Fitting a helical minibinder to a Spathaspora GSKIP domain

The binder covers a surface with two characters: a region rich in acidic side chains, and a hydrophobic stretch along the target's C-terminal helix. The target is a GSKIP domain-containing protein from the yeast Spathaspora, and the binder is a 71-residue miniprotein with two helices. All structures and binding effects here are computed, so read them as predictions rather than measurements.

Target sequence: MDIDTQVYELTTIHKEYESFFPQCQLKLGNVSVAARSYSDNGELLPASKDNYIYIQTQEGIDLKVSVELRGWYQLGAPKKSYETFEGFMQAVSPSFQVKFGDELSNKLLQVLQQS

Starting binder: SKKLKKLKKKIKKKFKKIYKNLYKYVLKKMERNGGKLSEDEYNLAKRKFKRIQFFFDAVMEQLKELIKENQ

The two are predicted to dock like this:
């Protein structure tokens, strides 16, 4: 998968879901040096070969989520992939299932109120 | 109810427009690339279409349950 396309997809999802989780951080390890991160000790971390979104869910699950040609997957468990980020998150996070459903219901109710 | 059936039609119209806009985006990209998409561009477009389909199905399922409850 082209690195620029992967970065685009990860950045888009990160922007859309940044507020959905206690933590949601875009990690770009295969880009320019300016995008690299530093350790808590102030040392420049080595360039990672992986680009991903780090997510900490409401129930305390830590996930490193990325995307390739085959779809969305978790780093360390790349054999299972999903066609959508939302499909992946619904499969792994009960709190995401609830919040996603609540957001849909709230938006539907808002549209009903506008009539 | 009448309001729920009207909402269903409104949502279908909104998603039809979203599909149309994505289709136009893909056609414009192909025109810039000599009538062809790269493997990455094709798979990105495919994922965008699949995501829209996922949201449409989720919304329609919620509406189906609301309509069923009001019958």

The binder's first helix lies against target Val111 and Leu112. Its second runs from the target's N-terminus, past several glutamates, to Phe100 and Leu108. Each candidate makes substitutions in the binder and is compared with the running best it comes from.

What happens when Val59 changes to Thr?

Prediction: The candidate is predicted to bind more tightly and becomes the running best. On the second helix, valine only grazes target Leu104 and Leu108, whereas the similarly sized threonine rests against Leu108. Binder Ile11 and Lys14 also gain contacts with that target helix, so the benefit may come from how the helices settle together.

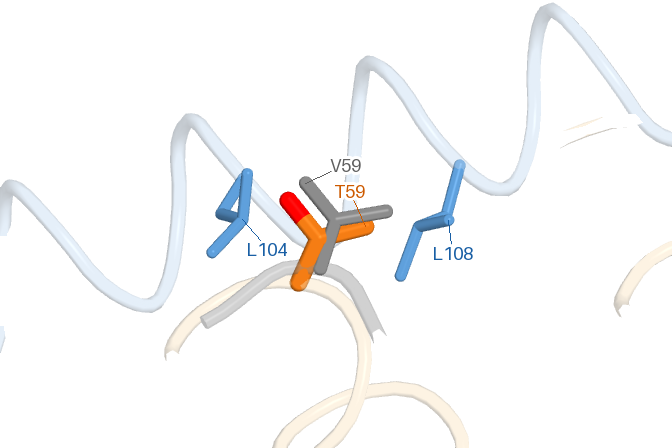
Val59 to Thr near target Leu104 and Leu108, with the old side chain in gray, the new one in orange and target residues in blue. These views use one predicted model apiece and draw its polar contacts as dashes; only those that persist from model to model count as bonds in the text.

What about Leu4 to Phe, Phe49 to Tyr and Glu69 to Ala together?

Prediction: Tighter binding is predicted, and all three carry forward. Leu4 has no stable contact in the running best, but the larger phenylalanine reaches target Leu112, as does binder Lys3. Positions 49 and 69 stay off the interface. Phe4 is a plausible contributor, though this candidate does not isolate it.

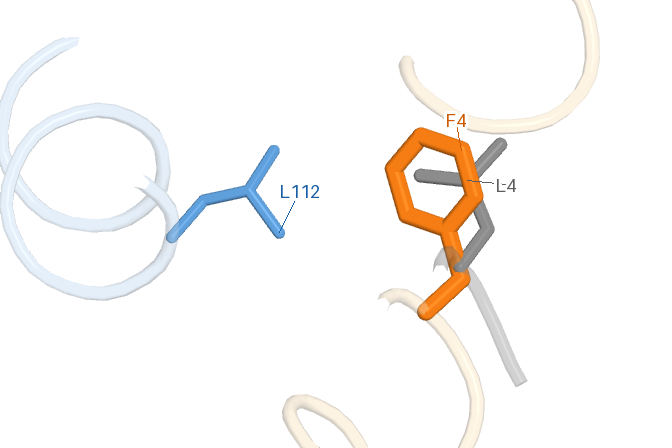
Leu4 to Phe beside target Leu112.

How does Ile11 to Trp fare?

Prediction: This candidate is predicted to bind much more weakly. Isoleucine touches target Leu108 from the first helix, and tryptophan keeps that contact while adding Val111. The contacts do not explain the loss, though the bulky ring may be hard to accommodate.

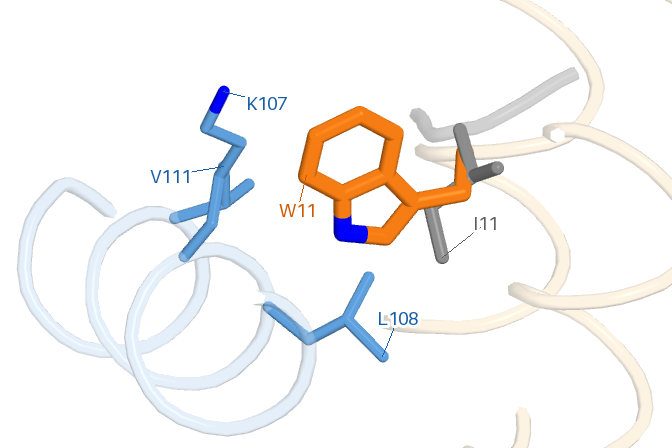
Ile11 to Trp with target Lys107, Leu108 and Val111.

Does Lys10 to Leu make a difference?

Prediction: Binding is predicted to stay about the same, so the running best stands. Lysine's long chain lies against target Val111, which leucine only brushes. A new contact between binder Leu7 and target Leu108 may compensate.

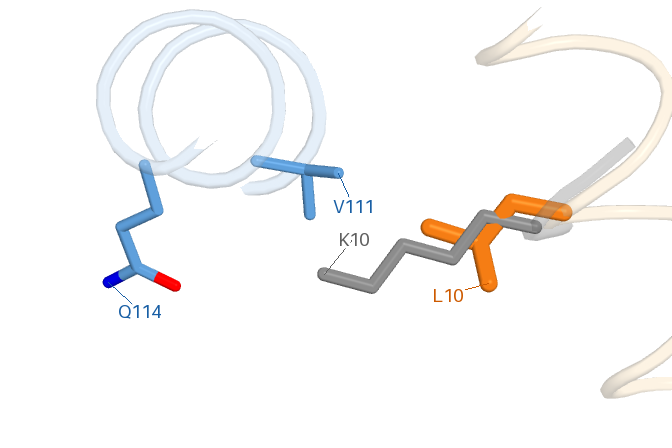
Lys10 to Leu near target Val111 and Gln114.

What follows from Phe4 to Ala, Leu7 to Met, Asp40 to Glu and Phe55 to Met?

Prediction: The combination is predicted to bind more weakly. Ala4 falls short of target Leu112, and Glu40 loses target Met1 and the backbone hydrogen bond to Asp2 while keeping a negative charge near that aspartate. Met7 trades target Val111 for Leu108, and Met55 keeps phenylalanine's partners. The losses at positions 4 and 40 may both matter.

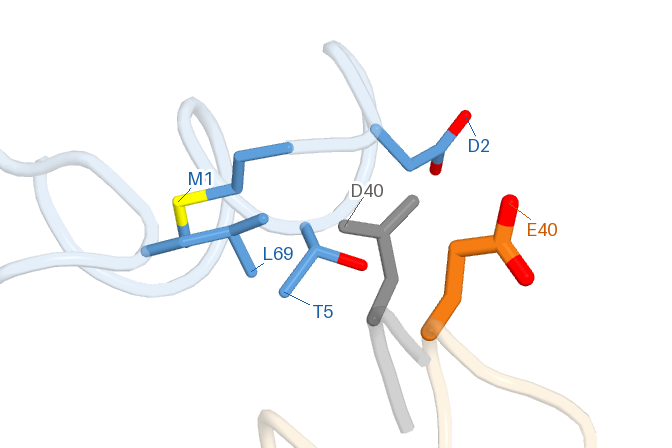
Asp40 to Glu among target Met1, Asp2, Thr5 and Leu69.

How do Leu22 to His, Asp40 to Asn, Asn43 to Gly and Lys46 to Arg work together?

Prediction: The resulting design is predicted to bind more tightly and takes over as the running best. Neutral Asn40 keeps the contacts with target Met1 and Asp2, including the backbone hydrogen bond, without putting like charges together. Arg46 forms a salt bridge to target Glu83 that lysine did not. Gly43 gives up target Leu69, and position 22 stays out of contact. A better charge match to this acidic region is the likely reason, although no substitution can take sole credit.

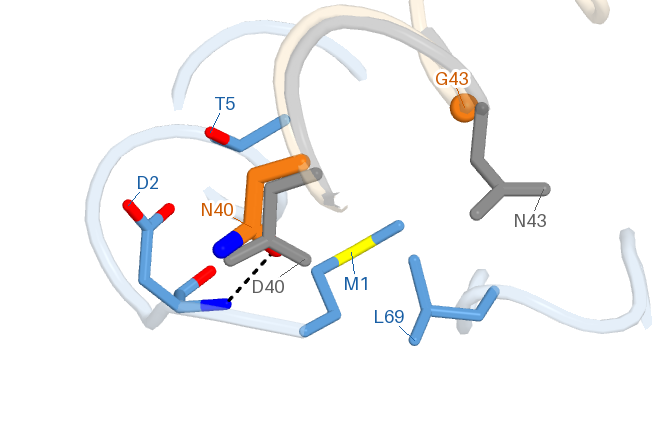
Asp40 to Asn and Asn43 to Gly with target Met1, Asp2, Thr5 and Leu69.

What is the effect of Asn40 to His, Arg51 to His and Phe55 to Lys?

Prediction: Much weaker binding is predicted. Arg51's salt bridges to target Glu16 and Glu86 give way to a histidine hydrogen bond with Glu86. Lys55 pairs with target Glu16 but leaves Glu86 and Phe100, and His40 loses target Met1. Binder Arg47 and Lys50 lose their salt bridges too, suggesting a broadly disturbed charge network.

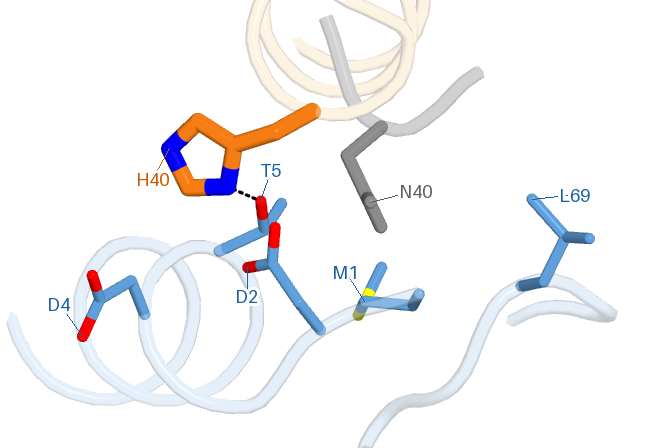
Asn40 to His near target Met1, Asp2, Asp4 and Thr5.

What does Phe54 to Tyr do?

Prediction: With tyrosine, the design is predicted to bind more weakly. Phenylalanine nestles among target Thr84, Glu86, Gly87, Gln90 and Phe100. Tyrosine hydrogen-bonds to Gln90 but loses Thr84, and binder Gln62 loses its hydrogen bond to target Ser105. Making room for the hydroxyl may cost more than its bond returns.

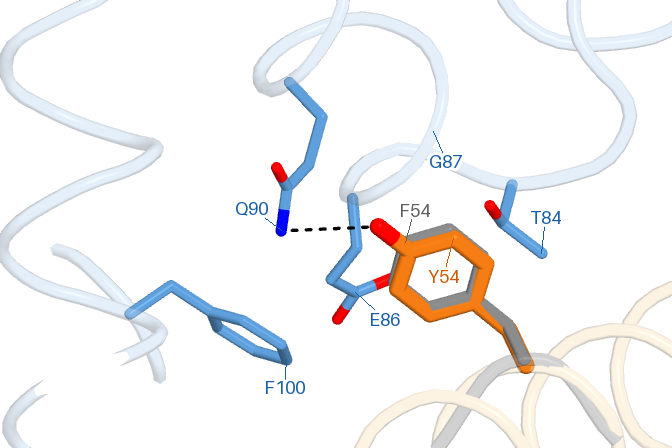
Phe54 to Tyr among target Thr84, Glu86, Gly87, Gln90 and Phe100.

And Phe4 to Leu, Leu7 to Ile and Glu39 to Gln?

Prediction: This candidate is predicted to bind more weakly. Binder positions 3 and 4 lose target Leu112, and Ile7 loses target Val111, while Gln39 meets target Leu69 as glutamate did. Thinner hydrophobic packing along the first helix is a likely cause.

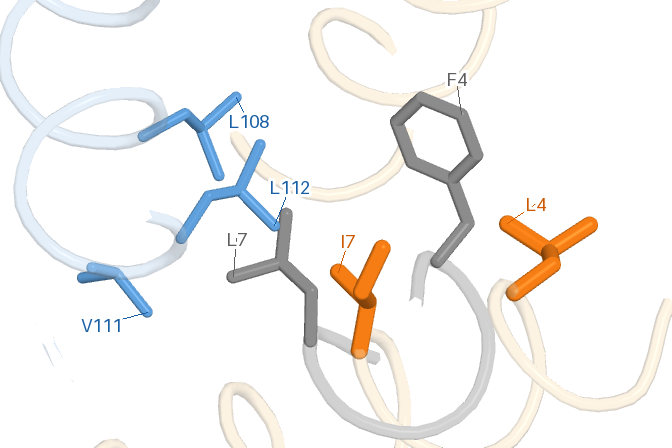
Leu7 to Ile and Phe4 to Leu beside target Leu108, Val111 and Leu112.

What comes of Lys50 to Tyr, Arg51 to Tyr and Phe54 to Leu?

Prediction: The design is predicted to bind far more weakly. The tyrosines still touch the target, and Tyr51 hydrogen-bonds to its Trp72, but neutral rings cannot keep the salt bridges to its Glu83, Glu16 and Glu86. The smaller Leu54 loses target Gly87 and Gln90, and binder Asn40 disengages. Lost charge pairing and lost packing probably both contribute.

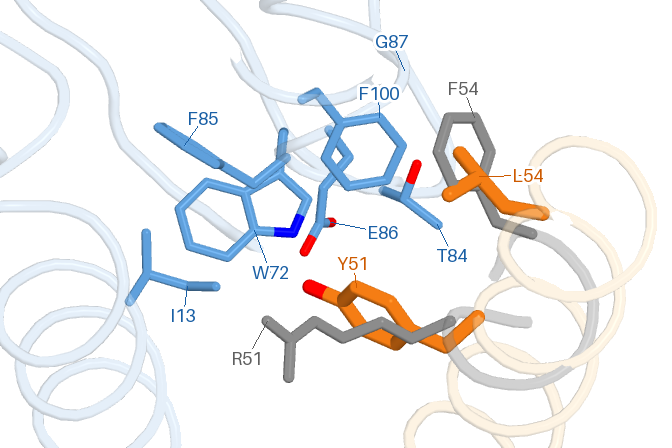
Phe54 to Leu and Arg51 to Tyr with target Trp72, Thr84, Glu86 and Phe100.

How does the binder respond to Lys10 to Glu, Ser38 to Thr, Phe55 to Leu and Gln62 to His?

Prediction: Weaker binding is expected. Positions 10, 55 and 62 keep their partners, and loop position 38 still has none, so the substituted residues' contacts offer no explanation. Elsewhere, binder Phe54 loses target Gln90 and binder Leu66 loses target Leu109, though other contacts form.

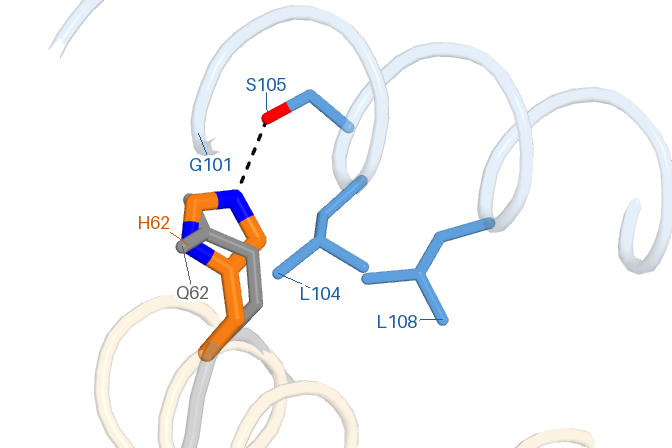
Gln62 to His beside target Gly101, Leu104, Ser105 and Leu108.

What about Arg51 to Phe, Phe54 to Ile, Phe55 to Gln and Leu63 to Met?

Prediction: This set is predicted to bind much more weakly. The binder cannot be placed reliably on the target, so its new contacts are unknown. Removing Arg51's charge along with the rings that meet target Phe100 may undermine the center of the interface.

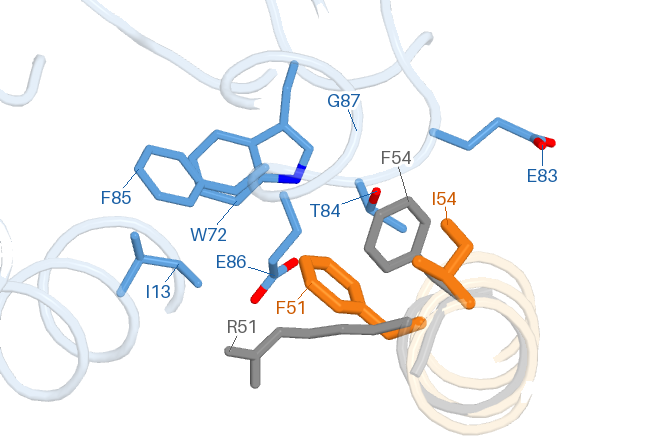
Arg51 to Phe and Phe54 to Ile, laid onto the earlier design's pose, near target Ile13, Trp72, Thr84 and Glu86.

Does Arg47 to Leu change the picture?

Prediction: Predicted binding is essentially unchanged, and Arg47 stays. Leucine gives up a salt bridge to target Glu9 and a hydrogen bond to the backbone of target Leu69, but makes nonpolar contact with Leu69. That packing, plus binder Leu44 meeting target Thr5, may offset the losses.

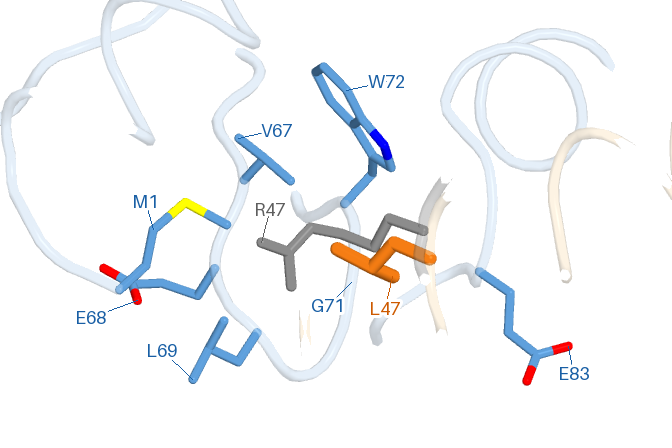
Arg47 to Leu near target Val67, Glu68, Leu69 and Trp72.

Where do Lys10 to Ser, Arg46 to Asn, Arg47 to Tyr and Lys50 to Tyr lead?

Prediction: The candidate is predicted to bind far more weakly. Positions 46 and 50 lose their salt bridges to target Glu83, and Ser10 no longer reaches target Val111. Tyr47 touches target Trp72 and swaps the salt bridge to Glu9 for a hydrogen bond. Shedding so much positive charge probably suits this acidic surface poorly.

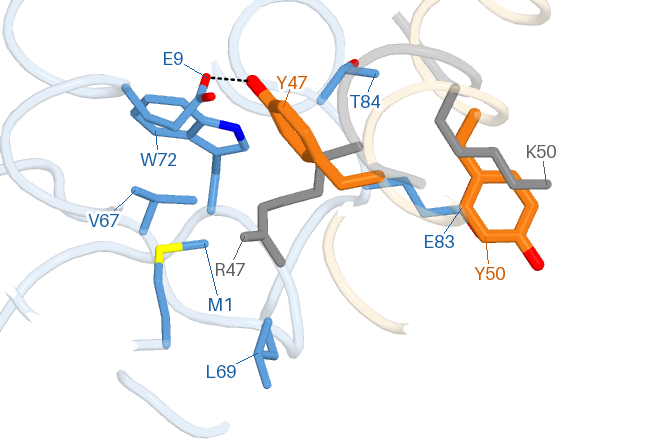
Arg47 to Tyr and Lys50 to Tyr with target Glu9, Trp72, Glu83 and Thr84.

How does Phe55 to Ile fare on its own?

Prediction: It is predicted to bind about as tightly, and the running best is retained. Isoleucine only skims target Glu86 and Phe100, where the ring sat firmly, while binder Ile11 gains target Val111. The ring itself appears dispensable.

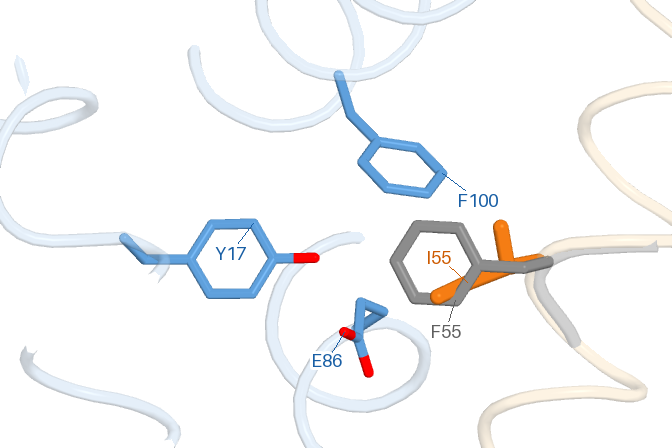
Phe55 to Ile beside target Tyr17, Glu86 and Phe100.

What happens with Phe4 to Ile, Glu39 to Asp and Asn40 to His?

Prediction: Modeled binding is much weaker. Ile4 misses target Leu112, and the shorter Asp39 misses target Leu69. His40 hydrogen-bonds to target Asp2 but loses the bond to its backbone and the contact with Met1. Loosening both ends of the interface may explain the size of the drop.

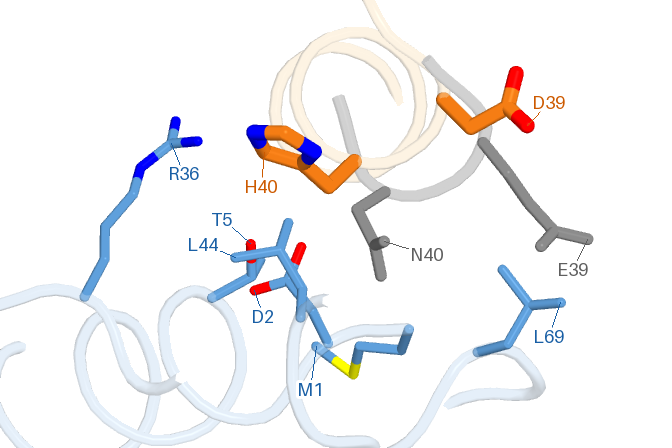
Asn40 to His and Glu39 to Asp near target Met1, Asp2, Thr5 and Leu69.

What does Arg51 to Leu do alone?

Prediction: The leucine version is predicted to bind more weakly. It touches target Thr84 but cannot form the salt bridges to Glu16 and Glu86, and binder Glu39 and Asn40 lose contacts as well. Every candidate replacing Arg51 fares worse, which suggests that its charge pairing matters.

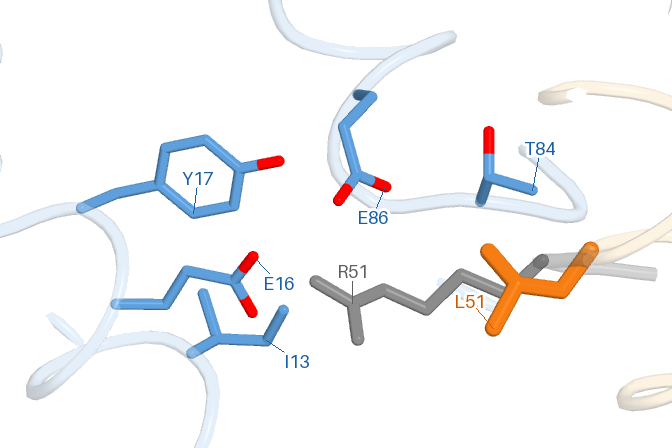
Arg51 to Leu among target Ile13, Glu16, Tyr17, Thr84 and Glu86.

The overall best is the sixth candidate, predicted to bind much more tightly than the start. It carries Leu4 to Phe, Leu22 to His, Asp40 to Asn, Asn43 to Gly, Lys46 to Arg, Phe49 to Tyr, Val59 to Thr and Glu69 to Ala.

Final binder: SKKFKKLKKKIKKKFKKIYKNHYKYVLKKMERNGGKLSENEYGLARRKYKRIQFFFDATMEQLKELIKANQ

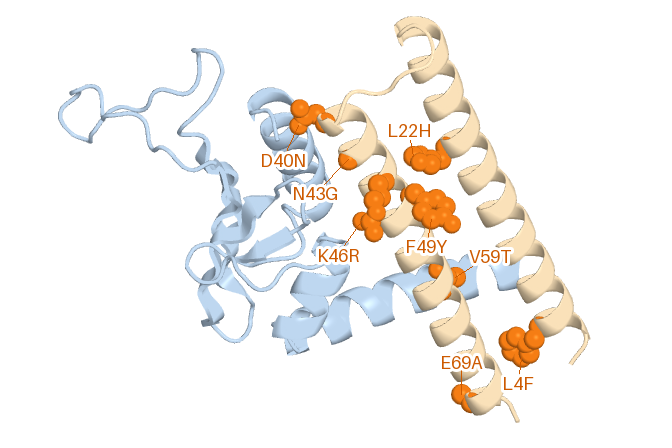
The final complex, with the target in pale blue, the binder in pale orange and side chains that differ from the start as orange spheres.

Against the acidic region, the predictions favor long, positive side chains: binder Arg51 for target Glu16 and Glu86, and probably binder Arg46 and Lys50 for target Glu83. Near target Asp2, they lean toward neutral Asn40 over an acid or histidine, though that evidence comes from combined substitutions.

For packing, they favor binder Phe54 against target Thr84, Gly87 and Phe100, and binder Thr59 against target Leu108. Binder Phe4 and Leu7 appear to suit the patch at target Val111 and Leu112. Binder positions 10 and 47 tolerate leucine, and 55 tolerates isoleucine. The predictions argue against tryptophan at 11, a hydroxyl on the ring at 54, and stripping positive charge from several interface positions at once.